Side-chain swaps in a minibinder against an Asticcacaulis antitoxin

The target's only cysteine lies on a helix, with phenylalanines close by. This site belongs to an antitoxin Xre/MbcA/ParS toxin-binding domain-containing protein from unclassified Asticcacaulis, possibly represented here by a single domain. All structures and effects on binding described below came from prediction, and none from laboratory measurement.

Target sequence: MAHSAVLDQIKRASGGAAATPDFLHLVKIGFPVETLDSVAVEIAPAQSQFLDKIVPRASLARYKSRATNDGVRRLSQQTSERLFRVCSLWFMANDVFHNKDKAWRFLTTPNLMLAERKPWDVALDSEAGGRRVENILGRIQYGAAA

The starting design, a 90-residue minibinder with two helices: DKEEVIRIIQQQKRKLQFFRLILRFENYMLEVQFESQLKELKKSGGDTEGQEEELREQYDAQKEILKEKFEYLKEQYNKLKELKKKVIEQ

Computed backbone of the complex, before any changes:
Amino acid sequence: MAHSAVLDQIKRASGGAAATPDFLHLVKIGFPVETLDSVAVEIAPAQSQFLDKIVPRASLARYKSRATNDGVRRLSQQTSERLFRVCSLWFMANDVFHNKDKAWRFLTTPNLMLAERKPWDVALDSEAGGRRVENILGRIQYGAAA
Amino acid sequence: DKEEVIRIIQQQKRKLQFFRLILRFENYMLEVQFESQLKELKKSGGDTEGQEEELREQYDAQKEILKEKFEYLKEQYNKLKELKKKVIEQ
Repeated sequence: MAHSAVLDQIKRASGGAAATPDFLHLVKIGFPVETLDSVAVEIAPAQSQFLDKIVPRASLARYKSRATNDGVRRLSQQTSERLFRVCSLWFMANDVFHNKDKAWRFLTTPNLMLAERKPWDVALDSEAGGRRVENILGRIQYGAAA
Repeated sequence: DKEEVIRIIQQQKRKLQFFRLILRFENYMLEVQFESQLKELKKSGGDTEGQEEELREQYDAQKEILKEKFEYLKEQYNKLKELKKKVIEQ
């Protein structure tokens, strides 16, 4: 299959339909604050302190107290980027381990390849940290082939 | 090049998974909005049966739109899964 044809299929699947949200725009204006509730239910339903790592407590109070011009309370772009990174790693870890408990343990257990830091903490610090965790998950998923 | 195509596919799959979380919340908010509007309508007193039917019809139409969005995201995710298989097999 030609490389160009594969890229065209990806473009059609990603951006061709009116129903597909403009992800870059949505991150820029900020995800709705209530997206945090959806993430908490998906990842850590019993862990109210989980969200404290994603959204500083002072910022959370501010987000909940105001709405934008469209009437939706929104996270900042920076917090939205961090939320997406956390969720992306959650999805990827579940793809790798096929078990939510194993995915959780990997993301929350200090890792030698990350200077004994937790993968989620490394990803929350920076975009580059997130990419490092993705690389580790990719090596686990593909084994020696990668 | 093959590895780069796989990386692009995986990135798009993660975006679709994240959008499904956003839609799940949108569905929850639709339910909350409907319940709130129904309570306000019943608070006004009188016979509100016709108005309640109209509100439910609006809610059902909005739920159908969300259902179509969920089905679309699921279809796109499955297309990316199949594309990844084809790329790996080559």

Trial 1. With I9->T/R14->K introduced, the predicted verdict for binding was impairment. In the binder's first helix, I9 had packed against target I10, while R14 had rested on target S88 and formed a salt bridge with E134. The variant could not be placed reliably. Threonine offers less nonpolar surface and lysine is a smaller side chain than arginine, so either swap could have contributed. The starting sequence remained the working design.

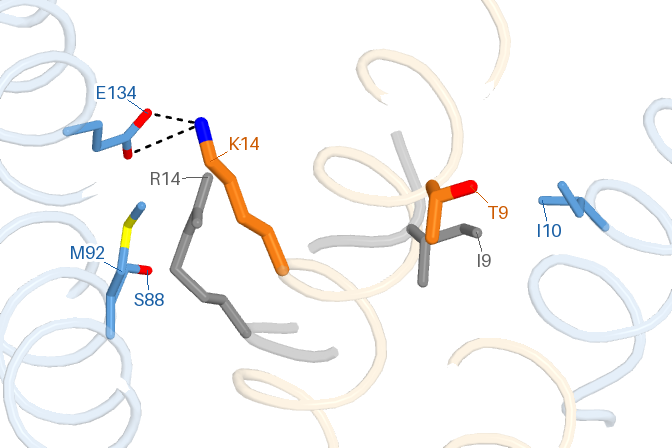
I9->T/R14->K near target I10, S88, M92 and E134, with old side chains gray, new ones orange and target residues blue. These views use one predicted model apiece and draw its polar contacts as dashes; the text counts only contacts that most of the models share.

Trial 2. What R14->K/L83->Y did to predicted binding was weaken it. Binder L83, in the second helix, had lain against target Q9 and I10, where a bulkier ring may have fitted poorly. Again the pose was uncertain and the pair was dropped. Lysine at binder position 14 was common to both losses, but was never tested alone.

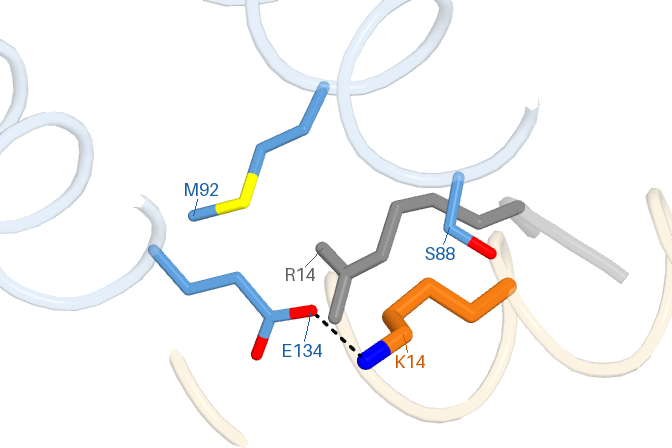
R14->K beside target S88, M92 and E134.

Trial 3. Modelled binding of the D1->N variant was roughly on a par with the working design, which was retained. The binder's N-terminal aspartate had touched and hydrogen-bonded to target H3, whereas asparagine made no lasting contact. That terminal interaction apparently contributed little.

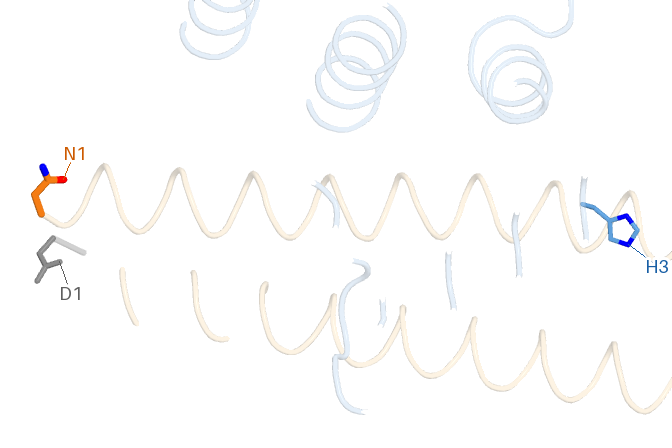
D1->N beside target H3.

Trial 4. The model estimated that D1->S left binding about the same. Serine also let go of target H3, while binder R14, Y72 and L80 picked up contacts with target M92, G16 and I10, respectively. These brought no net benefit, and the swap was set aside.

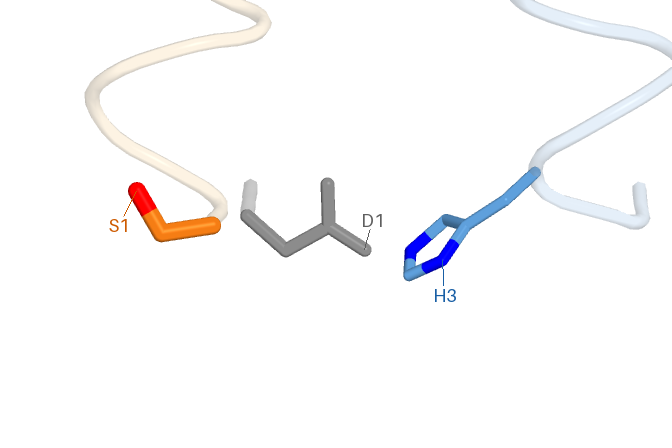
D1->S beside target H3.

Trial 5. Once Q90->Y was in the sequence, expected affinity was essentially unchanged. Neither residue at the binder's C-terminus engaged the target consistently, so the ring presumably had nothing to settle against. Glutamine stayed.

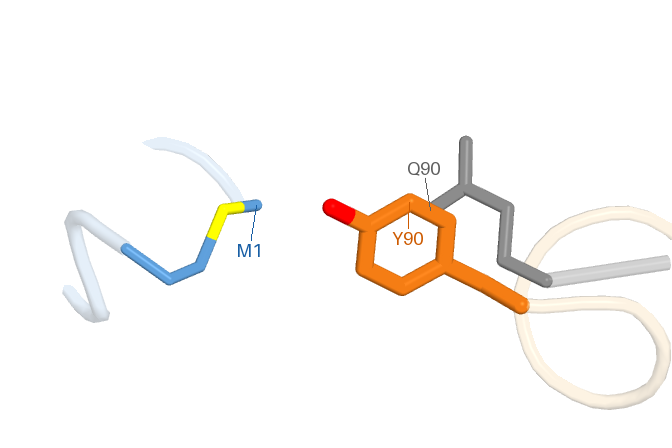
Q90->Y with target M1.

Trial 6. For V87->L, the computed verdict was no real change. Valine, late in the binder's second helix, had made no persistent contact, and leucine only grazed target V6. Additional contacts, including a salt bridge from binder R14 to target D95, made no evident difference, and the swap was not kept.

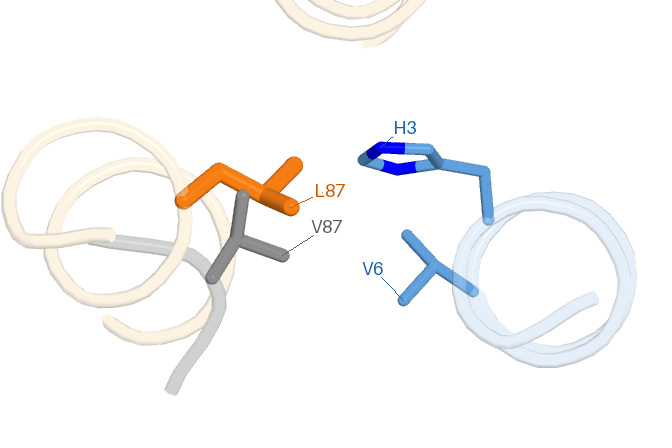
V87->L near target H3 and V6.

Trial 7. The effect of M29->R/V32->K on predicted binding was to strengthen it. Neither first-helix position held a stable target contact before or after, so the contacts did not explain the gain. Long charged side chains may simply have suited exposed positions better than nonpolar ones. Both entered the working design.

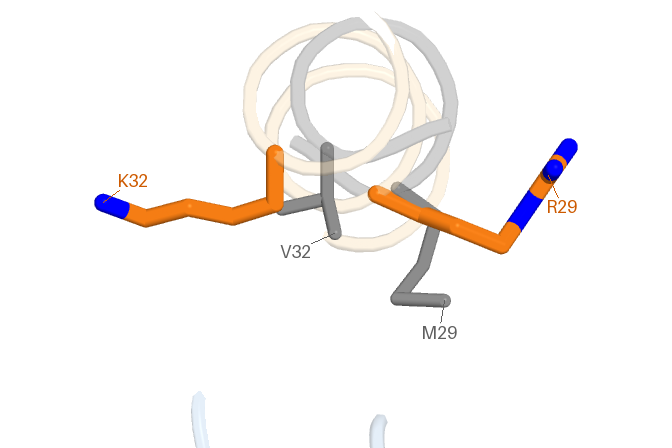
M29->R/V32->K, with no target residue near enough to draw.

Trial 8. Modelled binding of the I9->V/Q10->R variant showed a loss relative to the working design. Binder I9 had packed against target I10, and binder Q10 had hydrogen-bonded to target Q141. No trustworthy pose emerged, and the pair was discarded. As in trial 1, shrinking I9 accompanied a loss, although the new arginine could equally have been responsible.

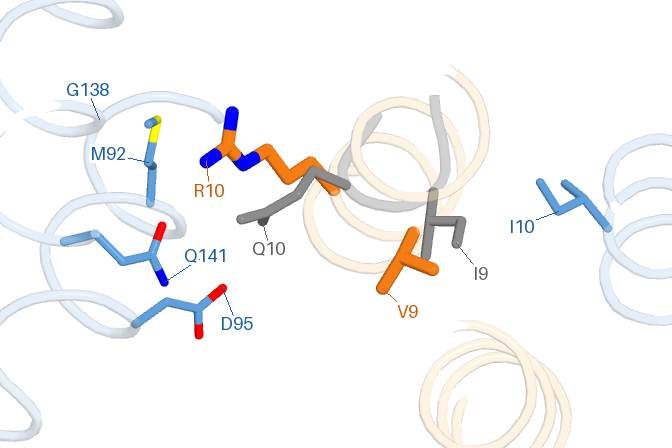
I9->V/Q10->R laid onto the earlier design's pose, near target I10, M92, D95, G138 and Q141.

Trial 9. The model estimated that Q17->Y greatly diminished binding. Glutamine, midway along the binder's first helix, had lain against target F91, and with tyrosine the complex became uncertain. Aromatic rings often pair well, but this position probably lacked room for one. Q17 was retained.

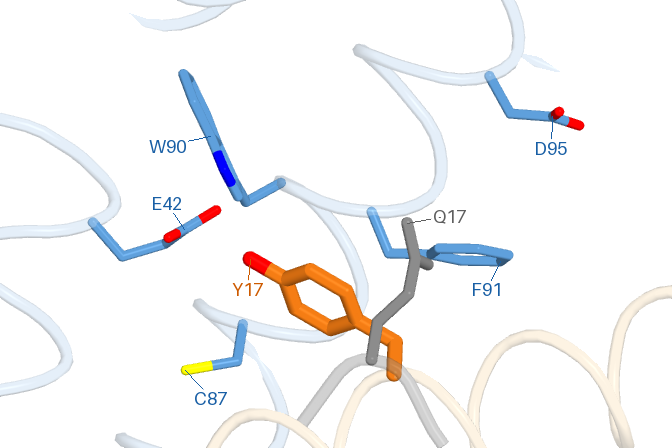
Q17->Y among target E42, C87, W90, F91 and D95.

Trial 10. With L21->A in the sequence, predicted affinity was far lower. Binder L21 had packed against target V39, E42 and F91, with a backbone hydrogen bond to S38. The alanine variant had no dependable pose, plausibly because a methyl group could not fill the space between those side chains. Leucine stayed.

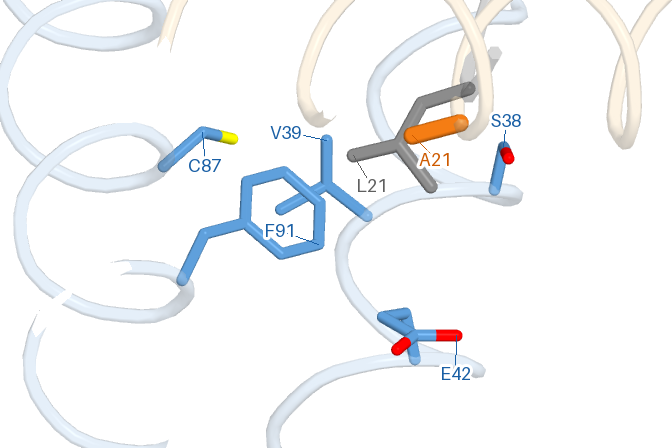
L21->A among target S38, V39, E42, C87 and F91.

Trial 11. When I22->E was introduced, the computed verdict was severe impairment. Binder I22 had rested on the ring of target F31, and the variant could not be positioned with confidence. A carboxylate there would probably have given up water without finding a polar partner. The swap was rejected.

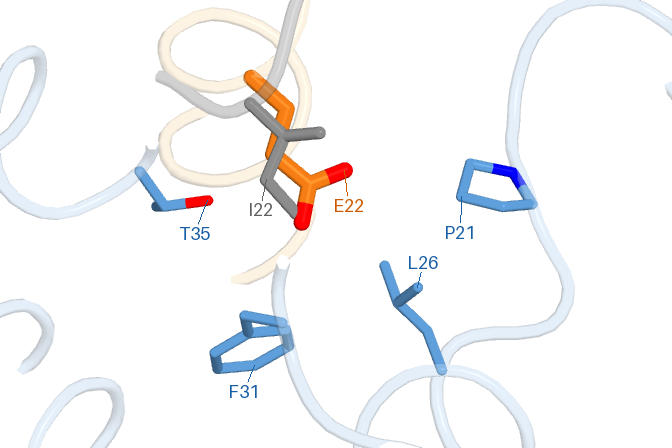
I22->E laid onto the earlier design's pose, near target P21, L26, F31 and T35.

Trial 12. What R14->Y did to expected binding was strengthen it. Arginine had touched target S88 and paired with E134; tyrosine gave up the salt bridge but spread across S88, F91 and M92. Binder Q11 now hydrogen-bonded to target E134, and binder K84 to target Y142, although contacts with target P21 and P32 lapsed. Covering this largely nonpolar patch seemed to be worth more than a positive charge, and Y14 was carried forward.

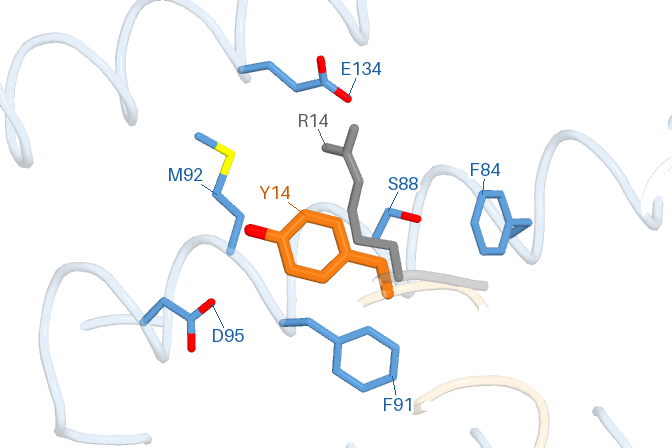
R14->Y among target F84, S88, F91, M92, D95 and E134.

Trial 13. Modelled binding of the F25->G/Y28->I variant showed a gain over the working design. Binder F25 had packed against target E34, whereas glycine only brushed E34 and S38. Binder Y28 had made no regular contact, and isoleucine skimmed target E34 and D37. Elsewhere, binder R20 gained a salt bridge to target E42 and binder Q10 a hydrogen bond to target D95, while contacts with target Y142 disappeared. Less bulk beside this acidic surface may have let the helix settle better. Both swaps were kept, their separate contributions unknown.

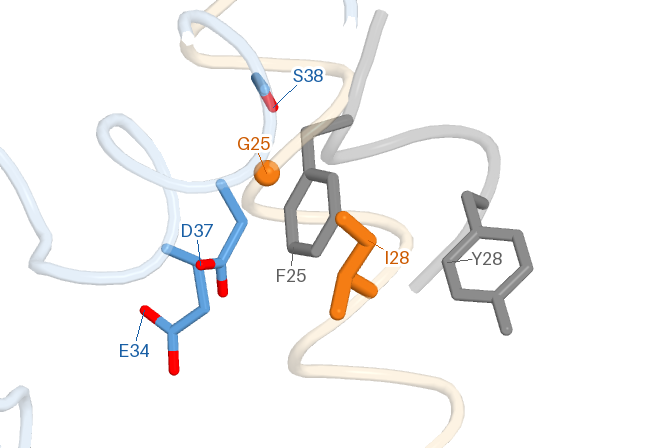
F25->G/Y28->I beside target E34, D37 and S38.

Trial 14. The model estimated that G50->E did not appreciably change binding. This second-helix position stayed clear of the target with either residue. Binder L21 regained contact with target F91, and binder R7 was no longer close to the like-charged target R131, but no advantage followed. The swap was not adopted.

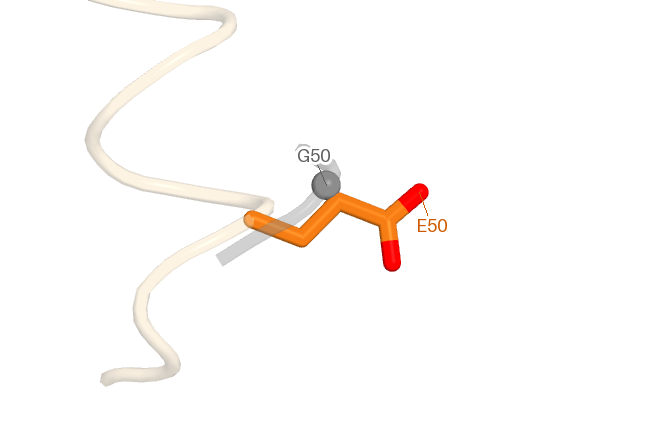
G50->E, with no target residue near enough to draw.

Trial 15. Once F18->K/L21->M was in the sequence, predicted affinity was much lower. Binder F18 had nestled among target F31, T35, L83, F84 and C87. Lysine kept only F84 of these, turning toward F91 and hydrogen-bonding to S88. Methionine preserved the contacts of binder L21 and added packing against target S38, C87 and F91. Replacing a ring with a charge in a hydrophobic pocket was the likelier cause, though the swaps were not separated. Neither was kept.

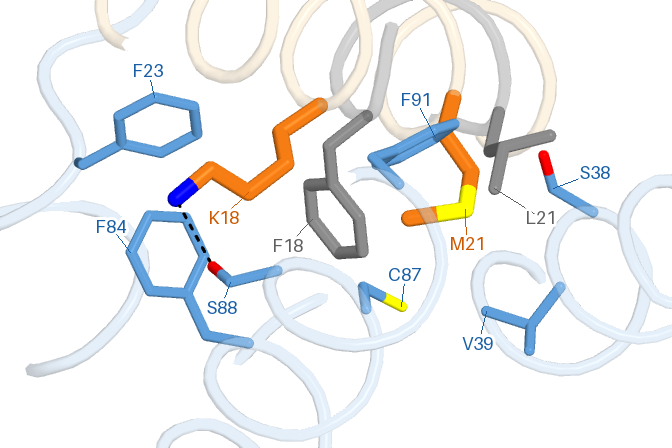
F18->K/L21->M among target F23, S38, V39, F84, C87, S88 and F91.

Trial 16. With K69->E introduced, the computed verdict was improvement. Lysine, in the binder's second helix, had made no sustained contact, whereas glutamate packed against target L7 and K11. The pose shifted: binder V5 and I8 lost contacts with target V6, L7 and I10, while binder Q12 and K15 gained hydrogen bonds to the target backbone from A13 to G15. Charge reversal near target K11 may have encouraged the move, although no salt bridge was identified. The swap was kept.

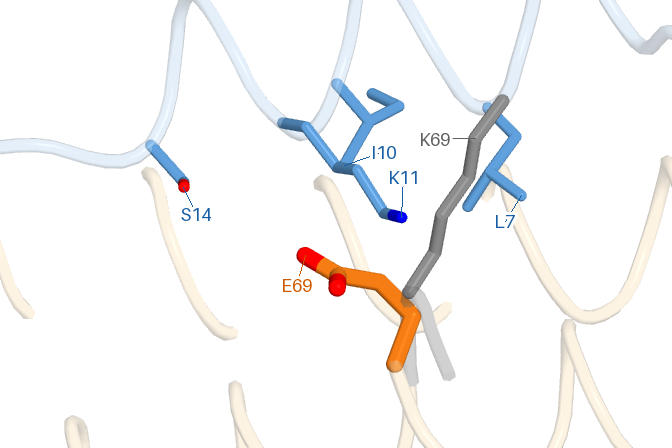
K69->E near target L7, I10, K11 and S14.

The best design overall carried R14->Y/F25->G/Y28->I/M29->R/V32->K/K69->E. Its interface was modelled with confidence, and it was predicted to bind far better than the starting design.

Final sequence: DKEEVIRIIQQQKYKLQFFRLILRGENIRLEKQFESQLKELKKSGGDTEGQEEELREQYDAQKEILKEEFEYLKEQYNKLKELKKKVIEQ

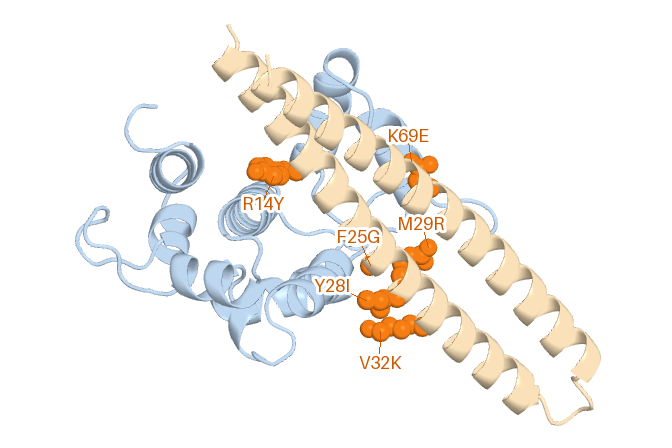
The final complex, with the target pale blue, the binder pale orange and side chains that differ from the start as orange spheres.

Taken together, the predictions favored a hydrophobic face on the binder's first helix: an aromatic residue at 18 for the pocket around target F31, F84 and C87, leucine at 21 against target V39 and F91, and isoleucine at 22 on target F31. They preferred tyrosine at binder position 14 over target S88, F91 and M92, and glutamine at 17 beside target F91. In the final pose, binder F19 also covered target I10, F23 and L26. Around this core, the favored design paired binder K13 with target D95 and binder R24 with target E42, hydrogen-bonded Q12 and K15 to the target backbone, and set E69 by target L7 and K11. Reduced bulk at binder positions 25 and 28 and positive charges at 29 and 32 were each favored as pairs, while swaps at the termini mattered little. The predictions argued against a ring at 17, truncation at 21, and charge at 22 or, less certainly, at 18.